The surface covered by this nanobody lay across the helices and adjoining loops of a homeobox domain-containing protein from Rotaria, where aromatic and aliphatic side chains were mixed with charged ones.

Target sequence, possibly one domain of the protein: MAFYGLNPDLLAQCARKFAQAEQKFTNEQLEYLRQYYTVNKYPLSHDFQAIAKQWNIDDFHFNISLDYWFLGRRMAEQEIVERRDQGRIAAA

Starting binder: QLQLVESGGGLVQAGGSMRLSCAASGSISSFLMGWHRQAPGKQRELVAAIIVDLTYYDDSVKGRFTISRDNTKNTVYLQMNSLKVEDTAVYYCARYDFGRNEPDYWGQGTQVTVSS

All structures and effects on binding were computed rather than measured. Numbering ran sequentially along each chain, not by an antibody scheme. Every mutation was made in the binder, on the best version so far, called the working design.

Round 1 put methionine in place of Val52 in CDR2 and tryptophan in place of Phe98 in CDR3. Valine had touched target Ile64, Asp67 and Tyr68, and phenylalanine target Phe3, Tyr4, Tyr42 and Arg74. Against the starting design, the pair was predicted to leave a poorer binder and was dropped. No reliable pose emerged; either larger side chain may have crowded its site.

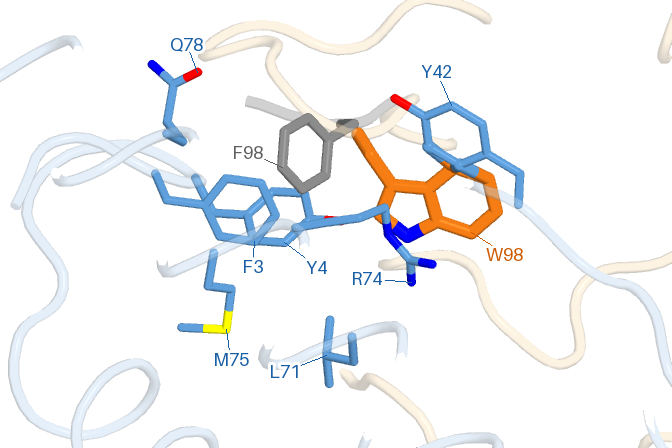
Tryptophan (orange) in place of binder Phe98 (gray), with target residues including Tyr4, Tyr42 and Arg74 in blue. Here and below, any dashes link polar atoms that lie close in one sampled model; the description keeps to bonds found in a majority of the models.

Round 2 tried isoleucine in place of Asp53 and leucine in place of Gly99. The CDR2 aspartate had packed against and hydrogen-bonded to target Tyr68, while the CDR3 glycine grazed target Phe3 and Tyr4. The bottom line was poorer predicted binding, and neither was kept. The binder's placement was uncertain, but isoleucine could not have supplied a side-chain hydrogen bond.

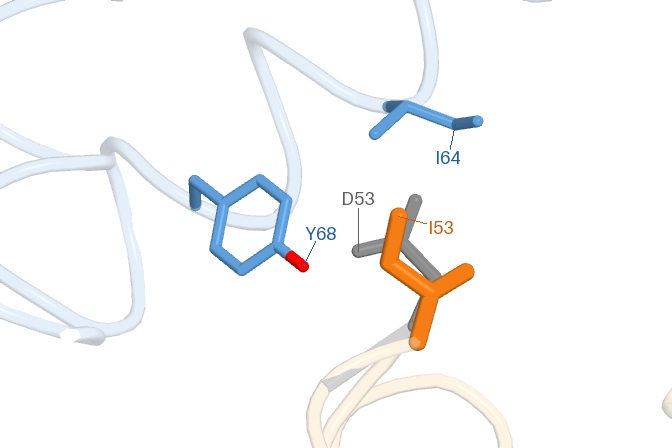
Isoleucine in place of Asp53, with target Ile64 and Tyr68.

Round 3 gave CDR1 methionine in place of Ser30 and tyrosine in place of Leu32. Serine had hydrogen-bonded to target Tyr4 and Asp67, and leucine had touched target Tyr4 and Leu6. Taken together, they appeared binding-neutral in the model and were not kept. In a shifted pose, methionine met target Phe70, Leu71 and Arg74, and tyrosine met target Leu6, Leu10 and the Asn7 backbone. New packing may merely have offset lost contacts.

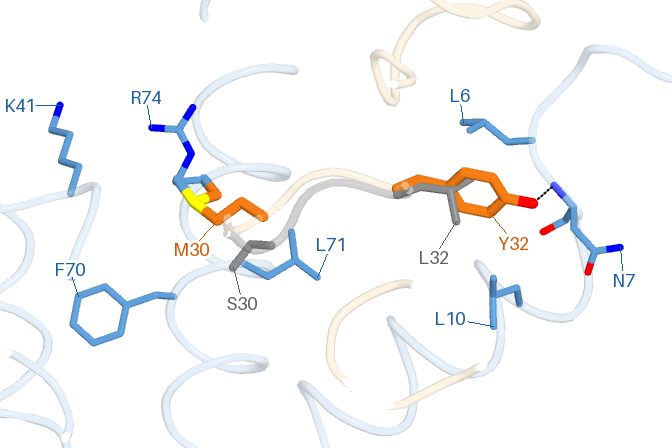
Methionine and tyrosine in place of Ser30 and Leu32, poses overlaid, with target Leu6, Leu10 and Phe70.

Round 4 put methionine in place of Leu32, which touched target Tyr4 and Leu6, and isoleucine in place of Phe98, which lay among the target's aromatics. Against the working design, this was predicted to give a better binder, and both were carried forward. The pose shifted, setting methionine against target Leu6 and Leu10 and isoleucine against target Leu6 and Met75. Aliphatic side chains probably suited this greasy patch.

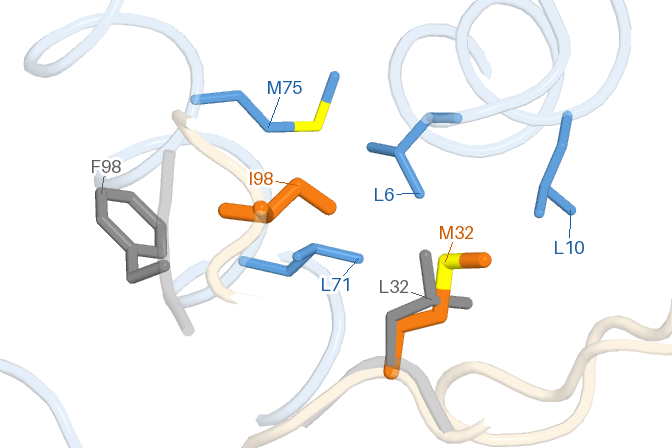
Isoleucine and methionine in place of Phe98 and Leu32, poses overlaid, with target Leu6, Leu10 and Met75.

Round 5 tried methionine in place of Ser29, which skimmed target Leu44 and Ser45, and tryptophan in place of Val52, which rested on target Ile64, Asp67 and Tyr68. The computed result was much poorer binding, and both were dropped. No dependable pose was found; tryptophan may have been too bulky for valine's site.

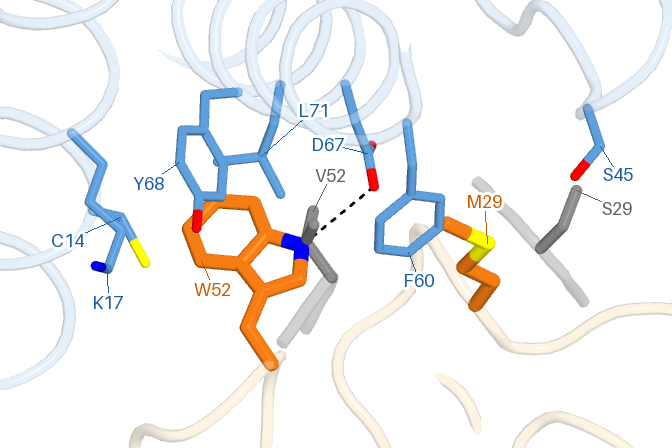
Tryptophan and methionine in place of Val52 and Ser29, with target Ser45, Asp67 and Tyr68.

Round 6 put phenylalanine in place of both Ser30 and Asp53, and serine in place of Asp97. Ser30's backbone had bonded to target Arg74 and Asp53 to target Tyr68, while Asp97 had no steady partner. As a set, they appeared to strongly disfavor modelled binding and were discarded. Without a trustworthy pose, the cause stayed unclear.

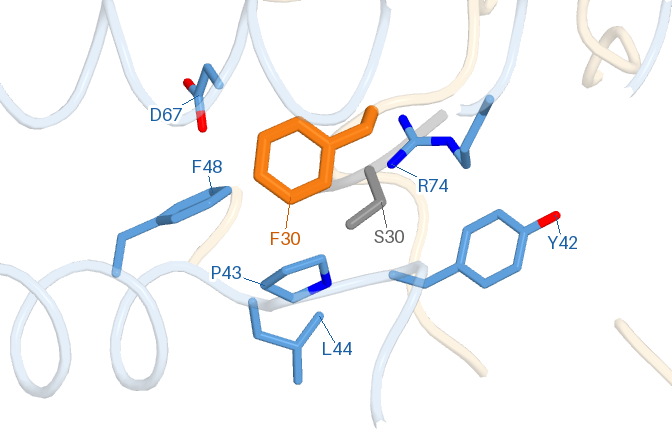
Phenylalanine in place of Ser30, with target Tyr42, Phe48 and Arg74.

Round 7 combined aspartate in place of Ser30, tyrosine in place of Leu54 and asparagine in place of Tyr56. Serine had bonded to target Arg74, leucine had nestled among target Leu10, Gln13, Cys14, Lys17 and Tyr68, and Tyr56 had touched target Asn7. The set was predicted to leave a far poorer binder and was dropped. Placement was unreliable, though leucine's enclosed site plausibly lacked room for a ring.

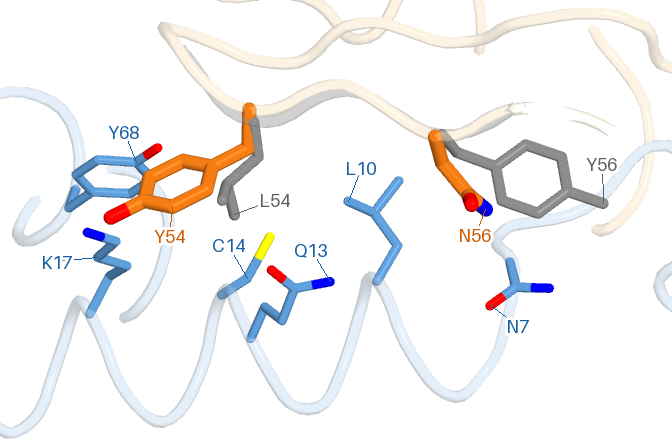
Tyrosine and asparagine in place of Leu54 and Tyr56, laid onto the earlier pose, with target Asn7, Cys14 and Tyr68.

Round 8 tried histidine in place of Ser29, near target Leu44 and Ser45, and arginine in place of Tyr56, against target Asn7. On balance, predicted binding was about the same, and neither was kept. Histidine hydrogen-bonded to target Ser45 and Asp67, and arginine still touched Asn7. Binder Trp106 left target Tyr4, perhaps cancelling any gain.

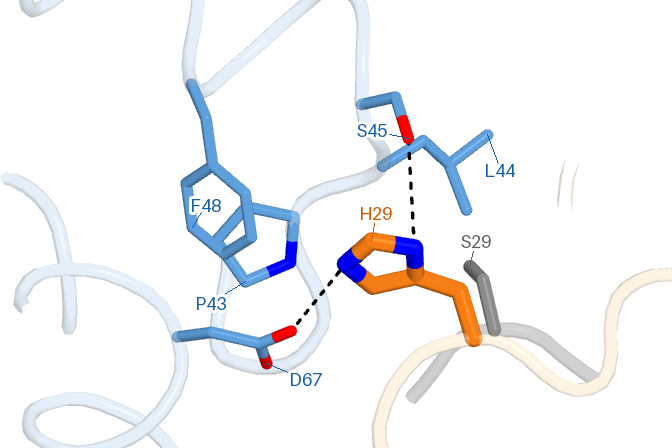
Histidine in place of Ser29, with target Ser45, Phe48 and Asp67.

Round 9 put leucine in place of Ile98, which touched target Leu6 and Met75, and valine in place of Gly99, which scarcely reached target Gln78. Together they appeared to favor computed binding and joined the working design. Leucine met target Leu71 and Met75, and valine covered target Met75, Gln78 and Glu79. Broader packing along this helix probably helped, as may a new salt bridge from binder Asp53 to target Lys17.

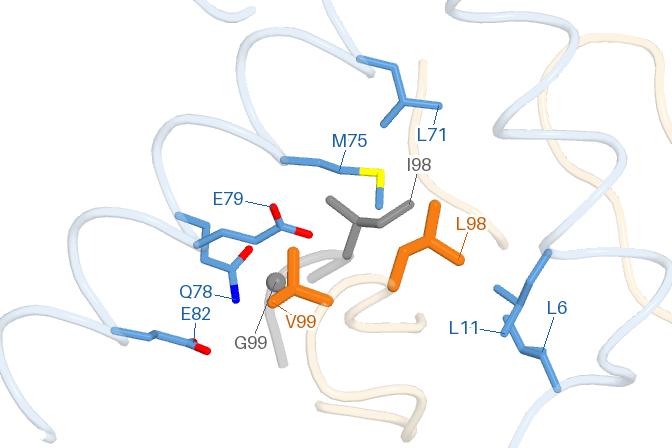
Leucine and valine in place of Ile98 and Gly99, with target Leu71, Met75 and Gln78.

Round 10 tried serine in place of Asp53, tyrosine in place of Leu54 and tryptophan in place of Leu98. Both CDR2 residues had engaged target Lys17 and Tyr68, and Leu98 target Leu71 and Met75. Against the working design, a far poorer binder was predicted, and the set was discarded. No pose was convincing; lost charge and added bulk were both plausible causes.

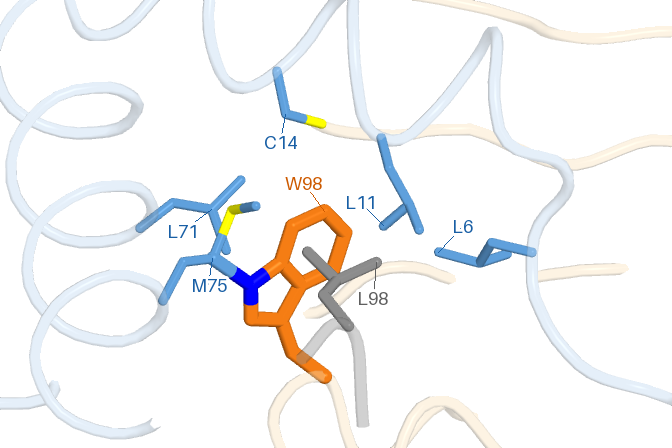
Tryptophan in place of Leu98, with target Leu6, Leu71 and Met75.

Round 11 put arginine in place of Ser29, which brushed target Pro43 and Leu44, and glutamate in place of Asp53, which engaged target Lys17, Ile64 and Tyr68. The bottom line was poorer predicted binding, and neither stayed. Arginine formed a salt bridge with target Asp67 and glutamate kept aspartate's partners, but binder Leu54 lost target Cys14 and Tyr68. That packing may have mattered more than the added charge pair.

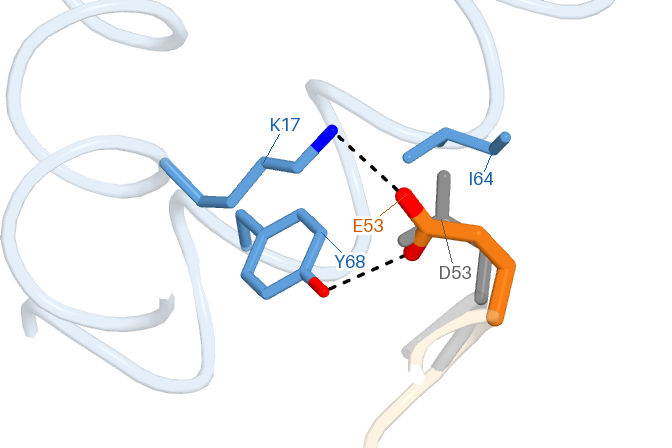
Glutamate in place of Asp53, with target Lys17, Ile64 and Tyr68.

Round 12 combined isoleucine in place of Ser27, threonine in place of Ser30 and asparagine in place of Leu98. Ser27 had grazed target Leu44, Ser30 had bonded to target Asp67, and leucine had covered target Leu71 and Met75. Taken together, they appeared to strongly disfavor modelled binding and were dropped. Isoleucine reached Leu44 and threonine's backbone bonded to target Arg74, but asparagine hardly met leucine's former partners. A polar amide probably suited that hydrophobic patch badly.

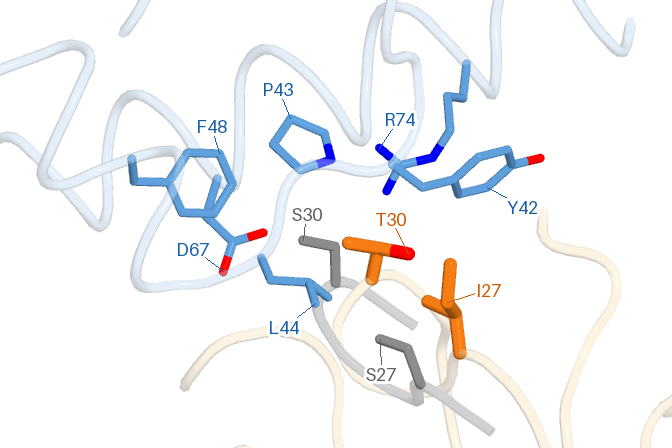
Threonine and isoleucine in place of Ser30 and Ser27, with target Leu44, Asp67 and Arg74.

Round 13 tried lysine in place of Met32, which touched target Leu6 and Leu10, and leucine in place of Asp97, which hydrogen-bonded to target Gln78 near the like-charged Glu82. The pair was predicted to leave a poorer binder and was not kept. Lysine bonded to the target's Gly5 backbone, and leucine only skimmed target Tyr42. Lost packing and polar contacts, including the salt bridge to target Lys17, apparently outweighed any relief of repulsion.

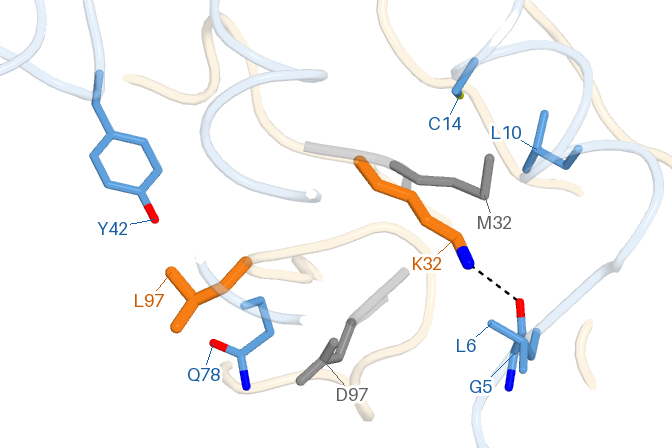
Lysine and leucine in place of Met32 and Asp97, with target Gly5, Leu6, Tyr42 and Gln78.

Round 14 put glycine in place of Ser30, bonded to target Asp67, and glutamate in place of Val52, resting on target Asp67 and Tyr68. The computed result was much poorer binding, and both were dropped. The pose was unresolved, but glutamate may have been repelled by Asp67.

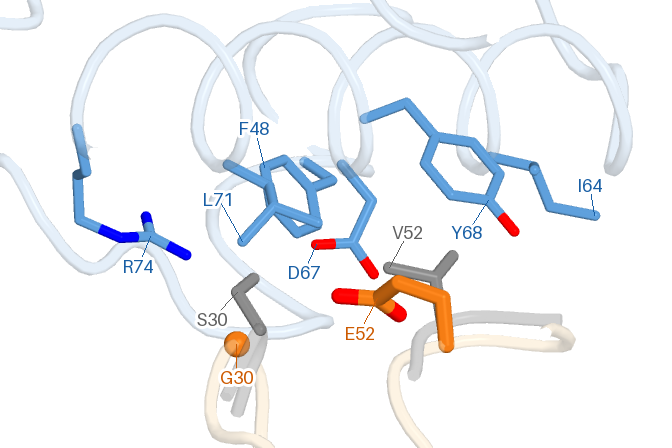
Glutamate and glycine in place of Val52 and Ser30, with target Ile64, Asp67 and Tyr68.

Round 15 combined leucine in place of Asp53, isoleucine in place of Tyr96 and glutamine in place of Leu98. Aspartate had paired with target Lys17, tyrosine had touched target Leu6, and Leu98 target Leu71 and Met75. As a set, they appeared to strongly disfavor predicted binding and were discarded. The new leucine met target Phe60 and Ile64, isoleucine target Gly5, and glutamine target Leu6 and Leu71. Losing the salt bridge and a contact with Met75 probably contributed.

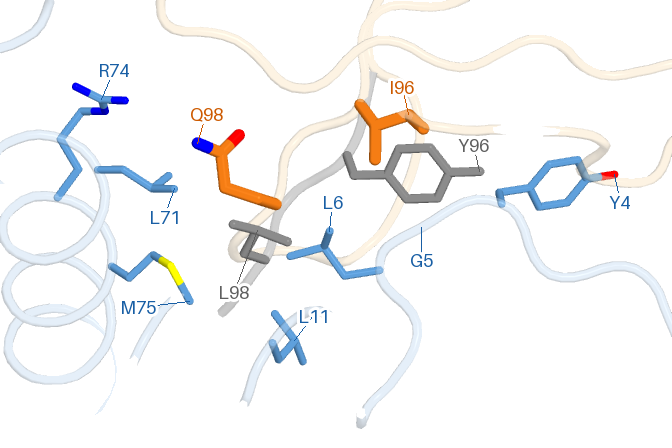
Glutamine and isoleucine in place of Leu98 and Tyr96, with target Gly5, Leu6, Leu71 and Met75.

Round 16 tried methionine in place of Ser30, alanine in place of Tyr56 and leucine in place of Tyr96, whose target partners had been Asp67, Asn7 and Leu6 respectively. Against the working design, a far poorer binder was predicted, and none was kept. Methionine lodged among target Tyr42, Phe48 and Phe70, alanine met target Leu6, and leucine target Phe3 and Tyr4. The pose shifted, perhaps sacrificing more useful contacts, such as binder Ile51's backbone bond to target Tyr68.

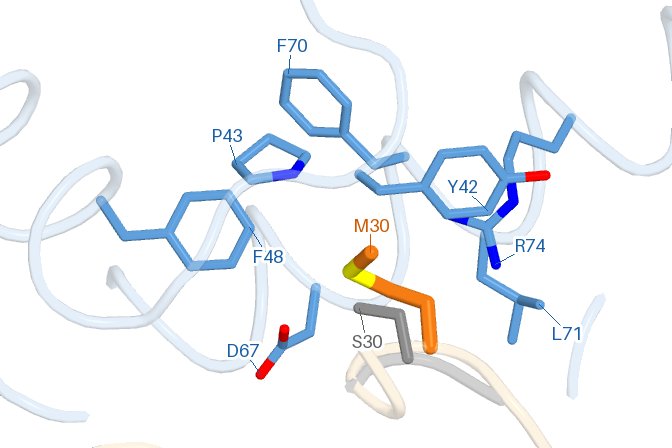
Methionine in place of Ser30, with target Tyr42, Phe48 and Phe70.

Round 17 put proline in place of Phe31, asparagine in place of Tyr56 and lysine in place of Arg100, whose target partners had been Tyr42, Asn7 and Glu82 respectively. The bottom line was improved predicted binding, and all were carried forward. Proline met target Leu71, asparagine met target Leu10, and lysine preserved the salt bridge to Glu82. Binder Ile28 and Ser29 took over Tyr42, while binder Ser30 and Met32 lost their contacts. Proline may have reshaped CDR1 favorably, though its effect was not isolated.

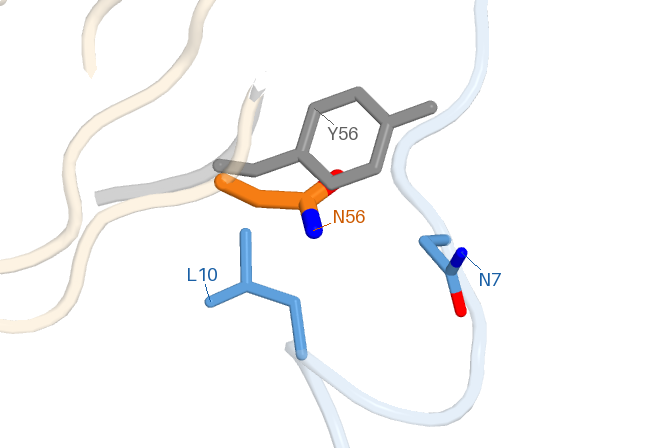
Asparagine in place of Tyr56, with target Asn7 and Leu10.

Round 18 tried valine in place of Ser29, against target Tyr42, and tryptophan in place of Asn101, which touched target Gly5 and Leu11 and hydrogen-bonded to the Leu6 backbone. Together they appeared to strongly disfavor computed binding and were dropped. Valine found no steady partner, while tryptophan met target Phe3, Leu11, Cys14 and Met75. That packing seemingly could not repay the loss of the backbone bond and of binder Arg69's salt bridge to target Asp67.

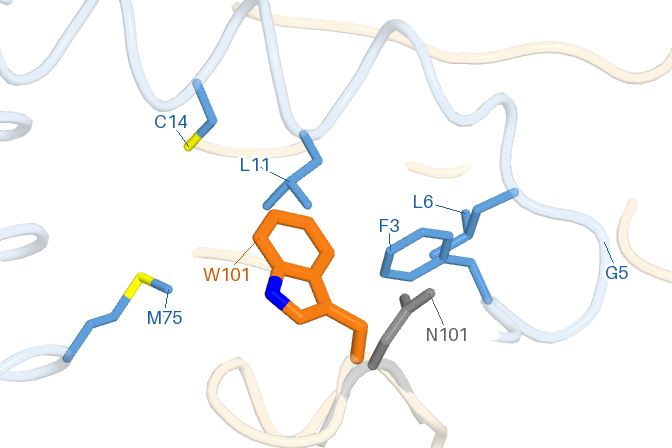
Tryptophan in place of Asn101, with target Phe3, Leu6, Leu11 and Met75.

The best design carried the mutations of rounds 4, 9 and 17 and was predicted to bind far better than the start, with a confidently modelled interface.

Final binder: QLQLVESGGGLVQAGGSMRLSCAASGSISSPMMGWHRQAPGKQRELVAAIIVDLTNYDDSVKGRFTISRDNTKNTVYLQMNSLKVEDTAVYYCARYDLVKNEPDYWGQGTQVTVSS

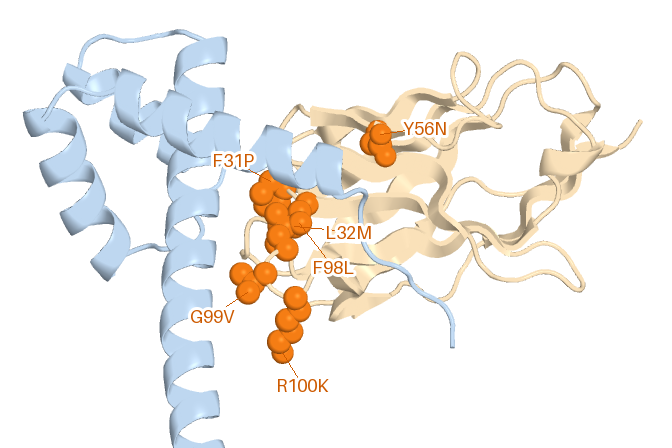
The final complex, with the target pale blue, the binder pale orange and side chains changed from the start as orange spheres.

The predictions favored medium-sized aliphatic side chains in CDR3, with binder Leu98 and Val99 along the target helix bearing Leu71 and Met75. Polar binder residues flanked them: Asp97 bonded to target Gln78, a positive charge at position 100 faced target Glu82, and Asn101 bonded to the target's Leu6 backbone. In CDR2, they favored keeping hydrophobic Ile51, Val52 and Leu54 and the short, acidic Asp53 around target Tyr68. Binder Pro31 and Asn56 fitted against target Leu71 and Leu10, while framework residues held target Tyr4, Leu6 and Asp67.

The predictions disfavored designs with bulk or negative charge at binder position 52, any tested replacement for Asp53, tyrosine at 54, tryptophan or a polar amide at 98, or tryptophan at 101. Extra contacts from larger side chains at 29 and 30 never accompanied a gain. Because mutations always came in groups, each of these preferences remained an inference.